# A helical minibinder on archaeal NusA

The surface this binder covers on its target, an archaeal probable transcription termination protein NusA, is a series of hydrophobic patches bordered by lysines and arginines, with some exposed backbone between them. The 66-residue binder lays two helices across it, joined by an aspartate-rich loop.

Target sequence: MKQKVFFNSETLKTMSLFEKVTRSRLKDCFEDNNNLLIFVVDSGELKKAVGKAAANVKKLETMLKRKIRIIEYHDNITRFIKSLIFPMKVADIEIGTYDQMSSEEKAEAIITIIPQDHKTRGLIIGRNASNLRNYEFIVKKYFPIRELKVQ

Starting binder: QDELERELEEFMREFNANARENVREFLRDDDDDDDDDDDDDDDEDDLAAFFEYQMSIMAQQLRNAQ

Here is the predicted structure of the unmutated complex.
């Protein structure tokens, strides 16, 4: 079964502009919980998308009049999460499964981030857990997880 | 200024002071052989500028809790 994401005409224009400016392969475009415009590029495309001295990011911000974020897609959930939360550093990412009542047809991952230190833990979680919930929202778009936790 | 804002500012200062090394570690996920000459220095600087931009947005959002 495949999932389809339908893009409205304005989003398609935004995605087209992004690809024209960056010449990178764009996978997705959406707003996060903080109204930040998120561009998800294919694996290996981050450096091209960012450009020299982040010039593409600054150009896009000016053209779109929006704060933006560019993230790199990885089909390995651990790499995706590490890339998403960088420059916050983690000691480890543990992958568990949640399966309480049924056999396993619906095992969803419970992901636990183990921060490098206590200060990093606070930054990953953010005020009132806003960062953590936002990271969880983004990860859920691509991976079947039940919960993203920080230890 | 609360403690979380202070911690983020300190984190940003430390990241920026070691930007190339932090980015190099980020890029090393594929166990790239340590080459003694290549274009990675430009890539490290470009990504460092990008992560500085991202952290500045985070700092702004933390201050704009209004």
């Amino acid at each position: 079964m495949k999932q389809k994401v339908f893009f409205n005409s304005e989003t398609l224009k935004t995605m087209s502009l992004f690809e024209k400016v960056t010449r990178s392969r764009l996978k997705d475009c959406f707003e996060d919980n903080n109204n930040l415009l998120i561009f998800v590029v294919d694996s290996g495309e981050l450096k091209k998308a960012v450009g020299k001295a982040a010039a593409n990011v600054k150009k896009l911000e000016t053209m779109l009049k929006r704060k933006i974020r560019i993230i790199e897609y990885h089909d390995n959930i651990t790499r995706f999460i590490k890339s998403l939360i960088f420059p916050m550093k983690v000691a480890d990412i543990e992958i568990g499964t949640y399966d309480q009542m049924s056999s396993e047809e619906k095992a969803e991952a419970i992901i636990t981030i183990i921060p490098q230190d206590h200060k990093t833990r606070g930054l990953i979680i953010g005020r009132n857990a806003s960062n953590l919930r936002n990271y969880e929202f983004i990860v859920k778009k691509y991976f079947p997880i039940r919960e993203l936790k920080v230890q | 200024q609360d403690e979380l804002e202070r911690e983020l500012e300190e984190f940003m200062r430390e990241f920026n002071a070691n930007a190339r090394e932090n980015v190099r570690e980020f890029l090393r996920d594929d166990d790239d052989d340590d080459d003694d000459d290549d274009d990675d220095d430009d890539d490290e600087d470009d990504l460092a500028a990008f992560f500085e931009y991202q952290m500045s947005i985070m700092a702004q959002q933390l201050r704009n809790a209004q």

The binder's first helix runs from target L123 past P87 and F86 to L46. Its second helix returns over target V50, V57 and I70 and ends beside R127. All structures here are computed, and every verdict on binding comes from a prediction about the interface, not a measurement. Each mutant is compared with the parent sequence, meaning the best design so far.

## The first helix and the patch around target V50

The first mutant combines L4V and F51M. Binder L4 rests on target G122, L123, G126 and R127, and binder F51 on target F86. The pair comes out far behind in the prediction. Methionine still reaches F86, but valine only grazes G122 and L123, and binder L62 slips off R127. Lost hydrophobic coverage is a likely cause, though either mutation could be responsible.

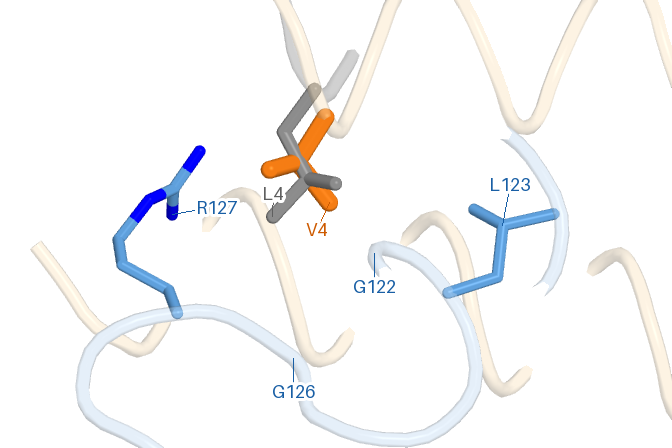
L4V beside target G122, L123, G126 and R127, with the old side chain gray, the new one orange and target residues blue. Each close-up shows one of several predicted models, with close polar atoms joined by dashes; some don't hold up in repeat predictions, and the text doesn't count them.

Next, D2L removes a salt bridge to target R127, and F50L replaces a ring lying on target V50, V57 and I70. The calculation disfavors this mutant. Binder L2 finds no stable partner and L50 reaches only V50, suggesting that leucine is too small for this patch.

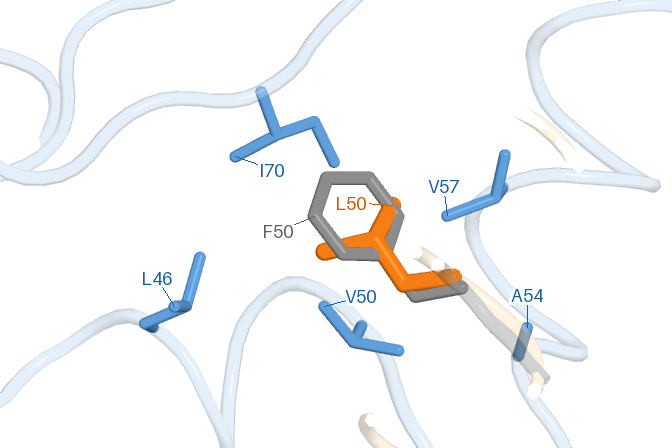
F50L among target L46, V50, A54, V57 and I70.

F50Y alters the same ring, while E10D shortens an acid paired with target K119. This mutant outperforms the parent in silico and becomes the new parent sequence. Binder D10 hardly reaches K119, but Y50 stays on target V50 and V57 and hydrogen-bonds to the backbone of I70. Tyrosine plausibly helps by combining an aromatic face with a polar tip, although the mutations are not tested separately.

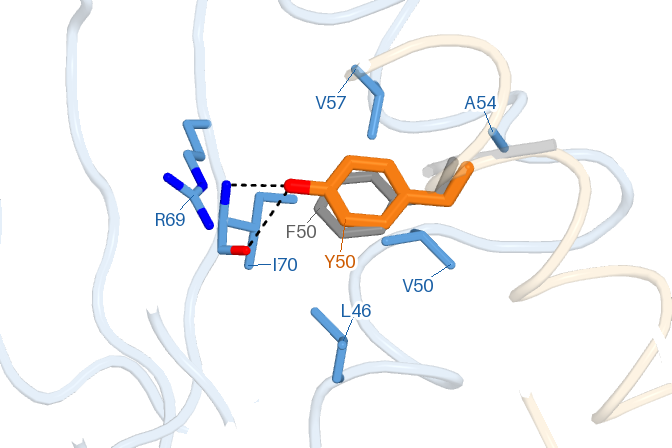
F50Y with target V50, V57, R69 and I70.

L8R and D10K change a leucine lying on target L123 and the aspartate near target K119. Together they are predicted to impair binding severely. Binder R8 still touches L123, but it brings charge to a hydrophobic spot, and K10 sits close to the like-charged K119. Both probably suit this basic surface poorly.

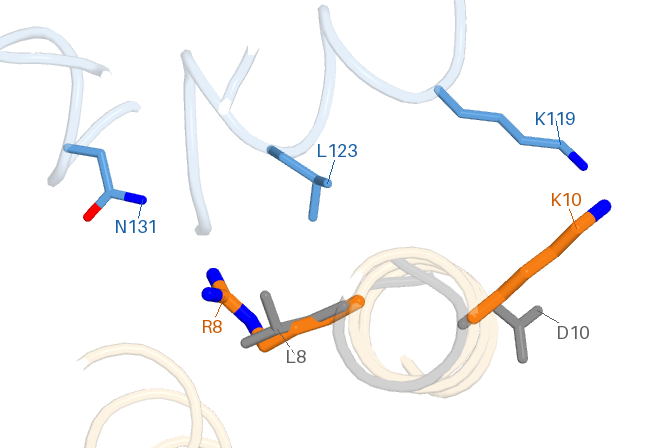
L8R and D10K near target K119, L123 and N131.

## Around target L46, K47 and R127

D10R comes with F26M and L47Q. Binder D10 skims target K119, binder F26 lies on target L46, S83 and F86, and binder L47 on target L46 and K47. The mutant falls far behind in the prediction. No reliable bound arrangement emerges, so new contacts cannot be read; disturbing both hydrophobic partners of target L46 is one possible cause.

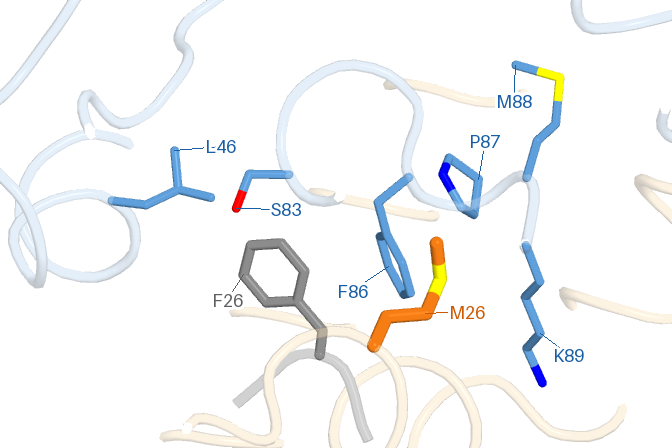
F26M laid onto the parent's pose, with target L46, S83 and F86.

E5K, I57L and L62V follow. Binder E5 now only brushes target R127, I57 lies against target K67, and L62 meets R127 through both packing and a backbone hydrogen bond. The trio underperforms in silico. Binder L57 keeps its contact, K5 has no steady one, and V62 retains only the hydrogen bond. Less packing and more positive charge near R127 may explain this.

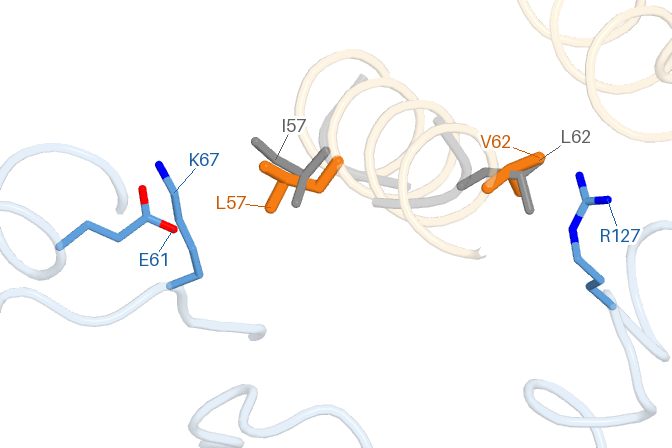
I57L and L62V with target E61, K67 and R127.

Another mutant carries E25A, D46E and A49S. Binder E25 pairs with target K89, and binder A49 sits on target A53. Binder D46 covers target K47, G51 and K52, with a salt bridge to K47 and a hydrogen bond to the A53 backbone. These mutations are predicted to impair binding. Both salt bridges vanish, E46 keeps only K52 and the backbone bond, and S49 scarcely meets A53, so several small losses may add up.

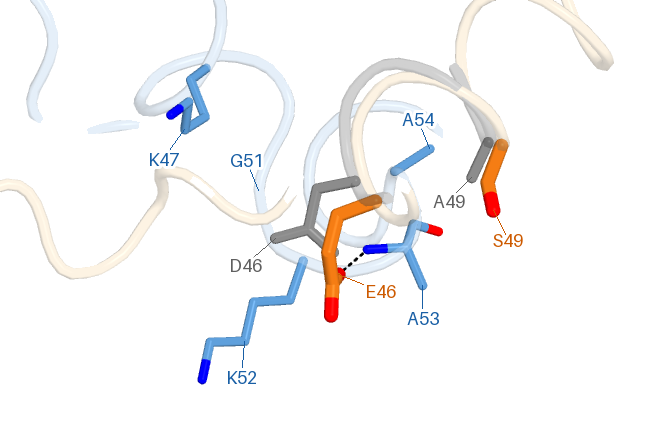
D46E and A49S beside target K47, G51, K52 and A53.

## Target F86 and its neighboring patches

F26L and F51N replace two rings that touch target F86, the first also spanning target L46 and S83. The calculation strongly disfavors the result. Both new residues still meet F86, but binder L26 loses the other two partners, and N51 offers an amide where there was an aromatic face. This patch seems to need broader hydrophobic cover.

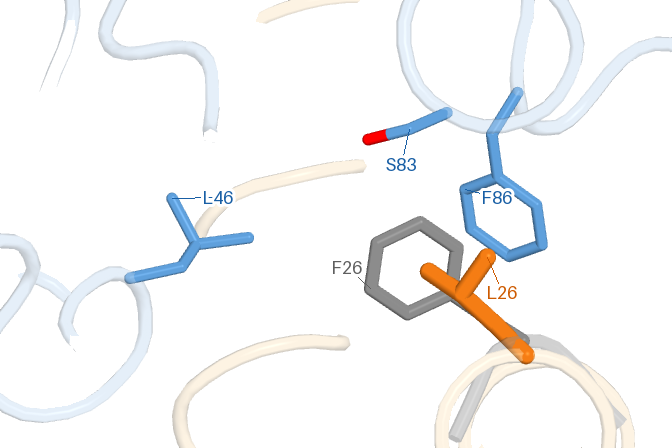
F26L with target L46, S83 and F86.

D10Y changes the residue at the edge of target K119, and L47D the leucine against target L46 and K47. This mutant underperforms badly in silico. The prediction finds no dependable pose. As with L47Q, a polar group replaces a hydrophobic contact, a plausible shared cause, although both mutants also alter binder position 10.

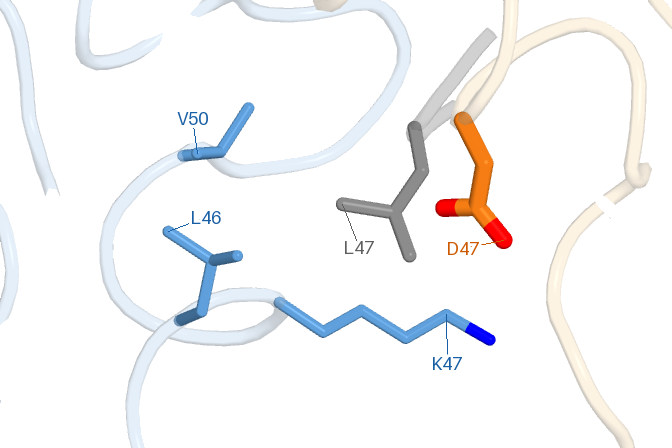
L47D near target L46, K47 and V50.

D2W, L47Y and M58Y introduce aromatics in place of the aspartate paired with target R127, the leucine on target L46 and K47, and a methionine grazing target M88. The combination comes out behind in the prediction. Binder Y47 keeps its packing and adds a hydrogen bond to the K47 backbone, while Y58 bonds to target N131 and the L123 backbone. However, W2 has no steady contact, binder Y53 loses its bond to target E61, and binder L62 stops packing on R127. These losses may outweigh the gains.

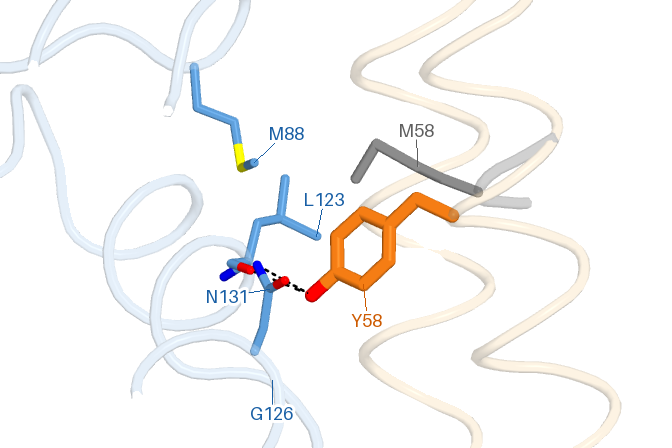
M58Y among target M88, L123, G126 and N131.

F15E and F26Y alter the binder rings lying on target F86 and P87 and on target L46, S83 and F86, respectively. The calculation disfavors the pair. Binder Y26 keeps all its partners and adds a hydrogen bond to target E72, whereas E15 loses F86. The glutamate is therefore the likelier liability.

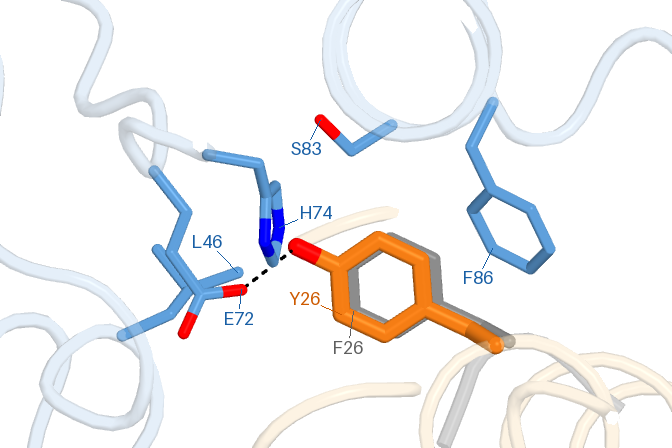
F26Y with target L46, E72, S83 and F86.

## Binder position 50 and the target strand beside it

L4Q replaces the leucine on target G122, L123, G126 and R127, and Y50R the tyrosine that covers target V50 and V57 and bonds to the I70 backbone. A large loss of binding is predicted. The binder has no trustworthy placement, perhaps because two separate hydrophobic contacts turn polar at once.

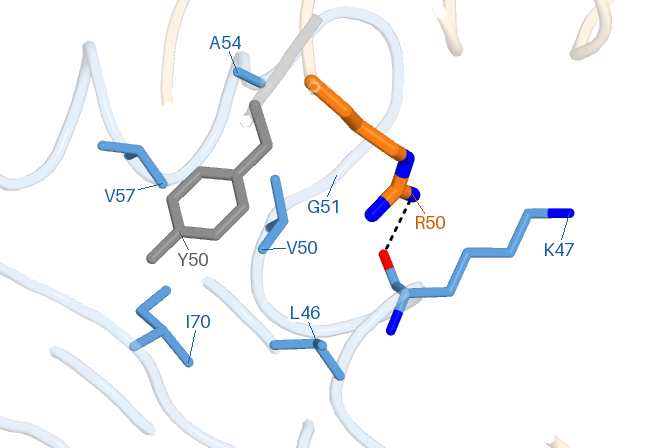
Y50R among target L46, V50, V57 and I70.

Y50F removes that tyrosine's hydroxyl, alongside D2W and N22L, which replace the partners of target R127 and K89. The mutant lands far behind in the prediction. Binder F50 packs on V50, V57 and I70 without the backbone bond, W2 makes no lasting contact, and L22 only skims target F86 and K89. Three polar links disappear together, so the hydroxyl's share remains unknown.

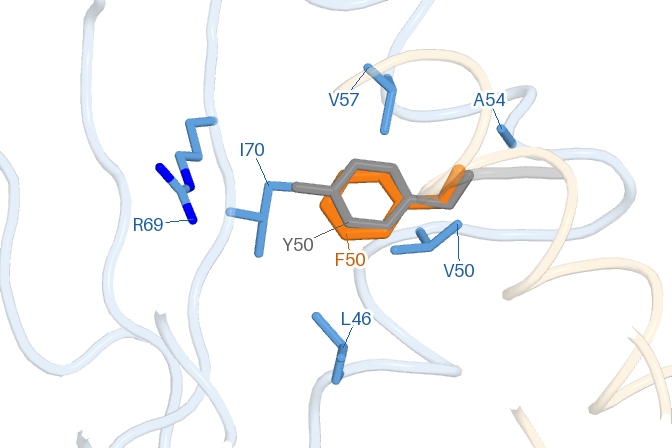
Y50F with target V50, V57, R69 and I70.

F26L and Y50L shrink the rings on target L46, S83 and F86 and on target V50 and V57, while Q54E changes a glutamine lying against target R69. This mutant underperforms in silico. Binder E54 gains a salt bridge to R69 and a hydrogen bond to the I70 backbone, but L26 loses target L46 and L50 touches only V50. The new polar contacts apparently cannot make up for the lost rings.

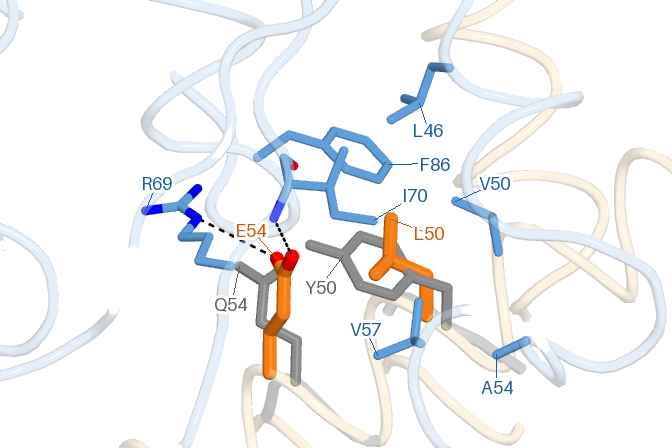
Y50L and Q54E with target V50, V57, R69 and I70.

## The charged rim and the binder's loop

E5D shortens the acid that brushes target R127, and F26Y again adds a hydroxyl to the ring on target L46, S83 and F86. Predicted binding is essentially unchanged, and the parent sequence stays. Binder D5 forms a salt bridge with R127 and Y26 bonds to target E72, with no net benefit. Tyrosine seems tolerated here, which supports blaming F15E earlier.

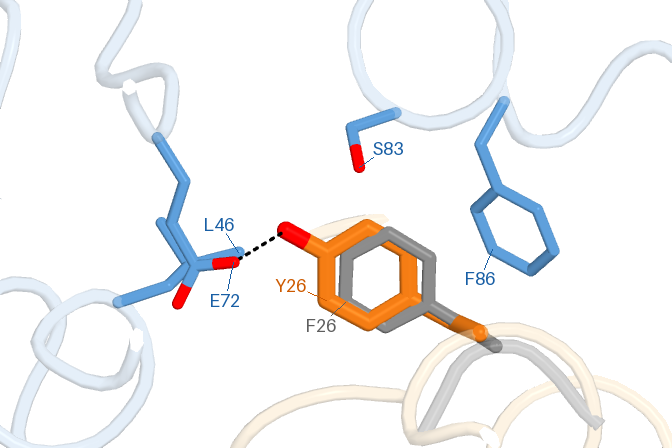
F26Y beside target L46, E72, S83 and F86.

E7D, D46N and A65S come next. Binder E7 grazes target K119 and L123, and A65 has no stable contact. Binder D46 lies on target K47, G51 and K52, pairing with K47 and bonding to the A53 backbone. The mutant comes out ahead in the prediction and becomes the parent sequence. Binder D7 now packs against K119, S65 hydrogen-bonds to target R127, and N46 keeps its contacts except those with K47. The added rim contacts may explain the gain, but none is isolated.

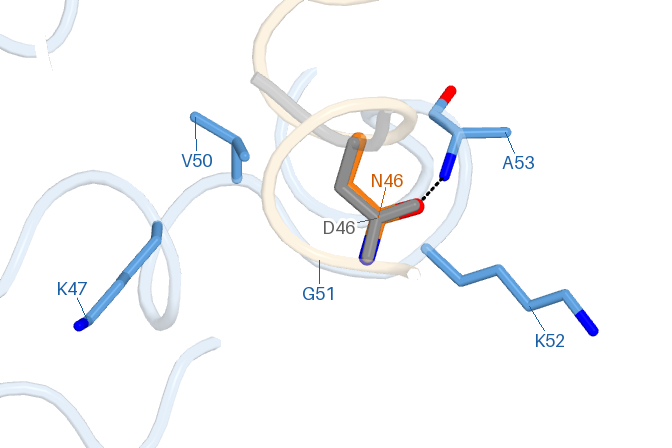
D46N with target K47, G51, K52 and A53.

D30V changes a loop residue faintly touching target G44 and R79, while N46D restores the acid at target G51, K52 and A53. The calculation rates this mutant level with the parent, which is retained. Binder V30 reaches target H74 and S83, binder F26 and Y50 lose contact with target L46, and D46 makes the same contacts as asparagine. This hints that D46N contributed little to the previous gain.

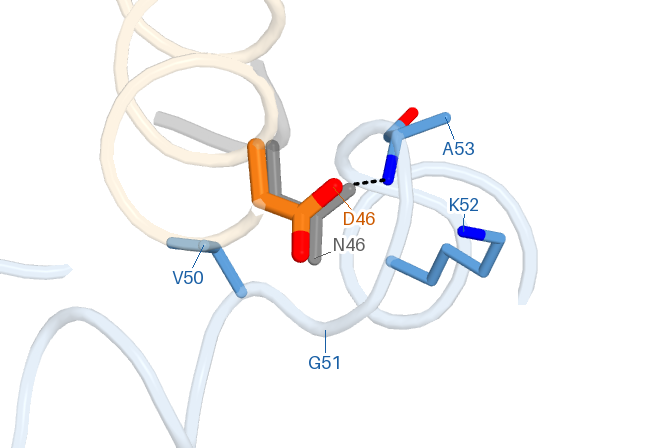
N46D beside target V50, G51, K52 and A53.

D37N neutralizes a loop residue that skims target K47, and I57N replaces the isoleucine against target K67. The mutant performs about as well as the parent in silico and is not carried forward. Binder N37 has no steady partner, and N57 only brushes target E61 and K67, so both positions appear peripheral.

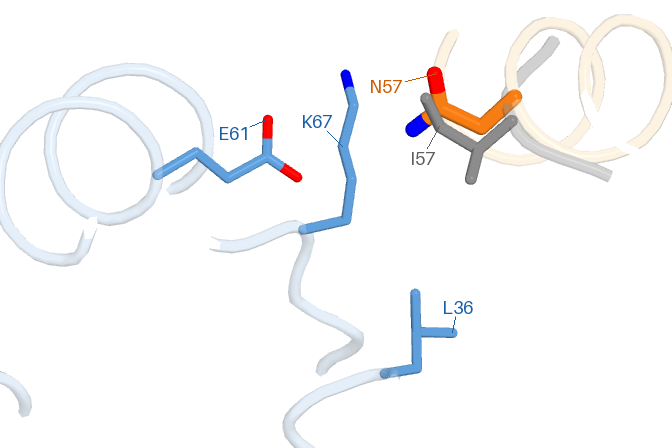
I57N near target L36, E61 and K67.

## The whole interface

The best design carries E7D, E10D, D46N, F50Y and A65S. It is predicted to bind better than the starting binder, with a confidently modelled interface.

Final binder: QDELERDLEDFMREFNANARENVREFLRDDDDDDDDDDDDDDDEDNLAAYFEYQMSIMAQQLRNSQ

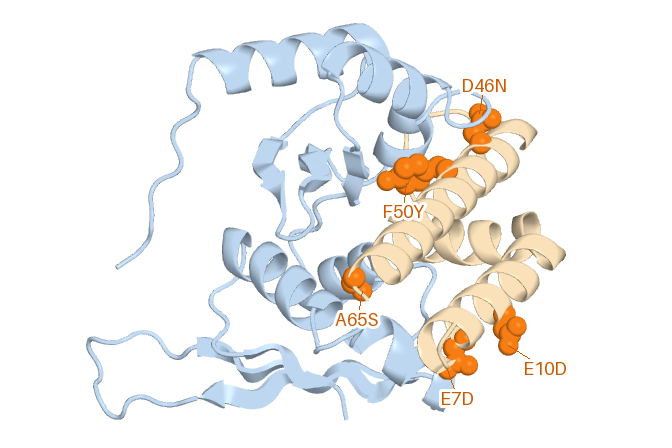
The final complex, with the target pale blue, the binder pale orange and side chains that differ from the start as orange spheres.

Because mutations always came in groups, the preferences at single positions are inferences. The predictions favor a hydrophobic core with large rings. Binder position 50 does best as tyrosine, covering target V50 and V57 while bonding to the I70 backbone. Phenylalanines at binder positions 15, 26 and 51 cover the target F86 region, with tyrosine tolerated at 26. Leucines suit binder positions 4 and 8 against target L123, position 47 against target L46, and position 62 against target R127.

At the rim, the predictions favor acids or hydrogen-bonding side chains facing the target's basic residues: binder D2, E5 and S65 at R127, D7 at K119, and N22 and E25 at K89. Binder position 46 accepts asparagine or aspartate, and positions 30, 37 and 57 seem permissive. The calculation disfavors mutants that shrink the core side chains, make them polar, or put positive charge near target K119 and R127, even when they gain hydrogen bonds or salt bridges elsewhere.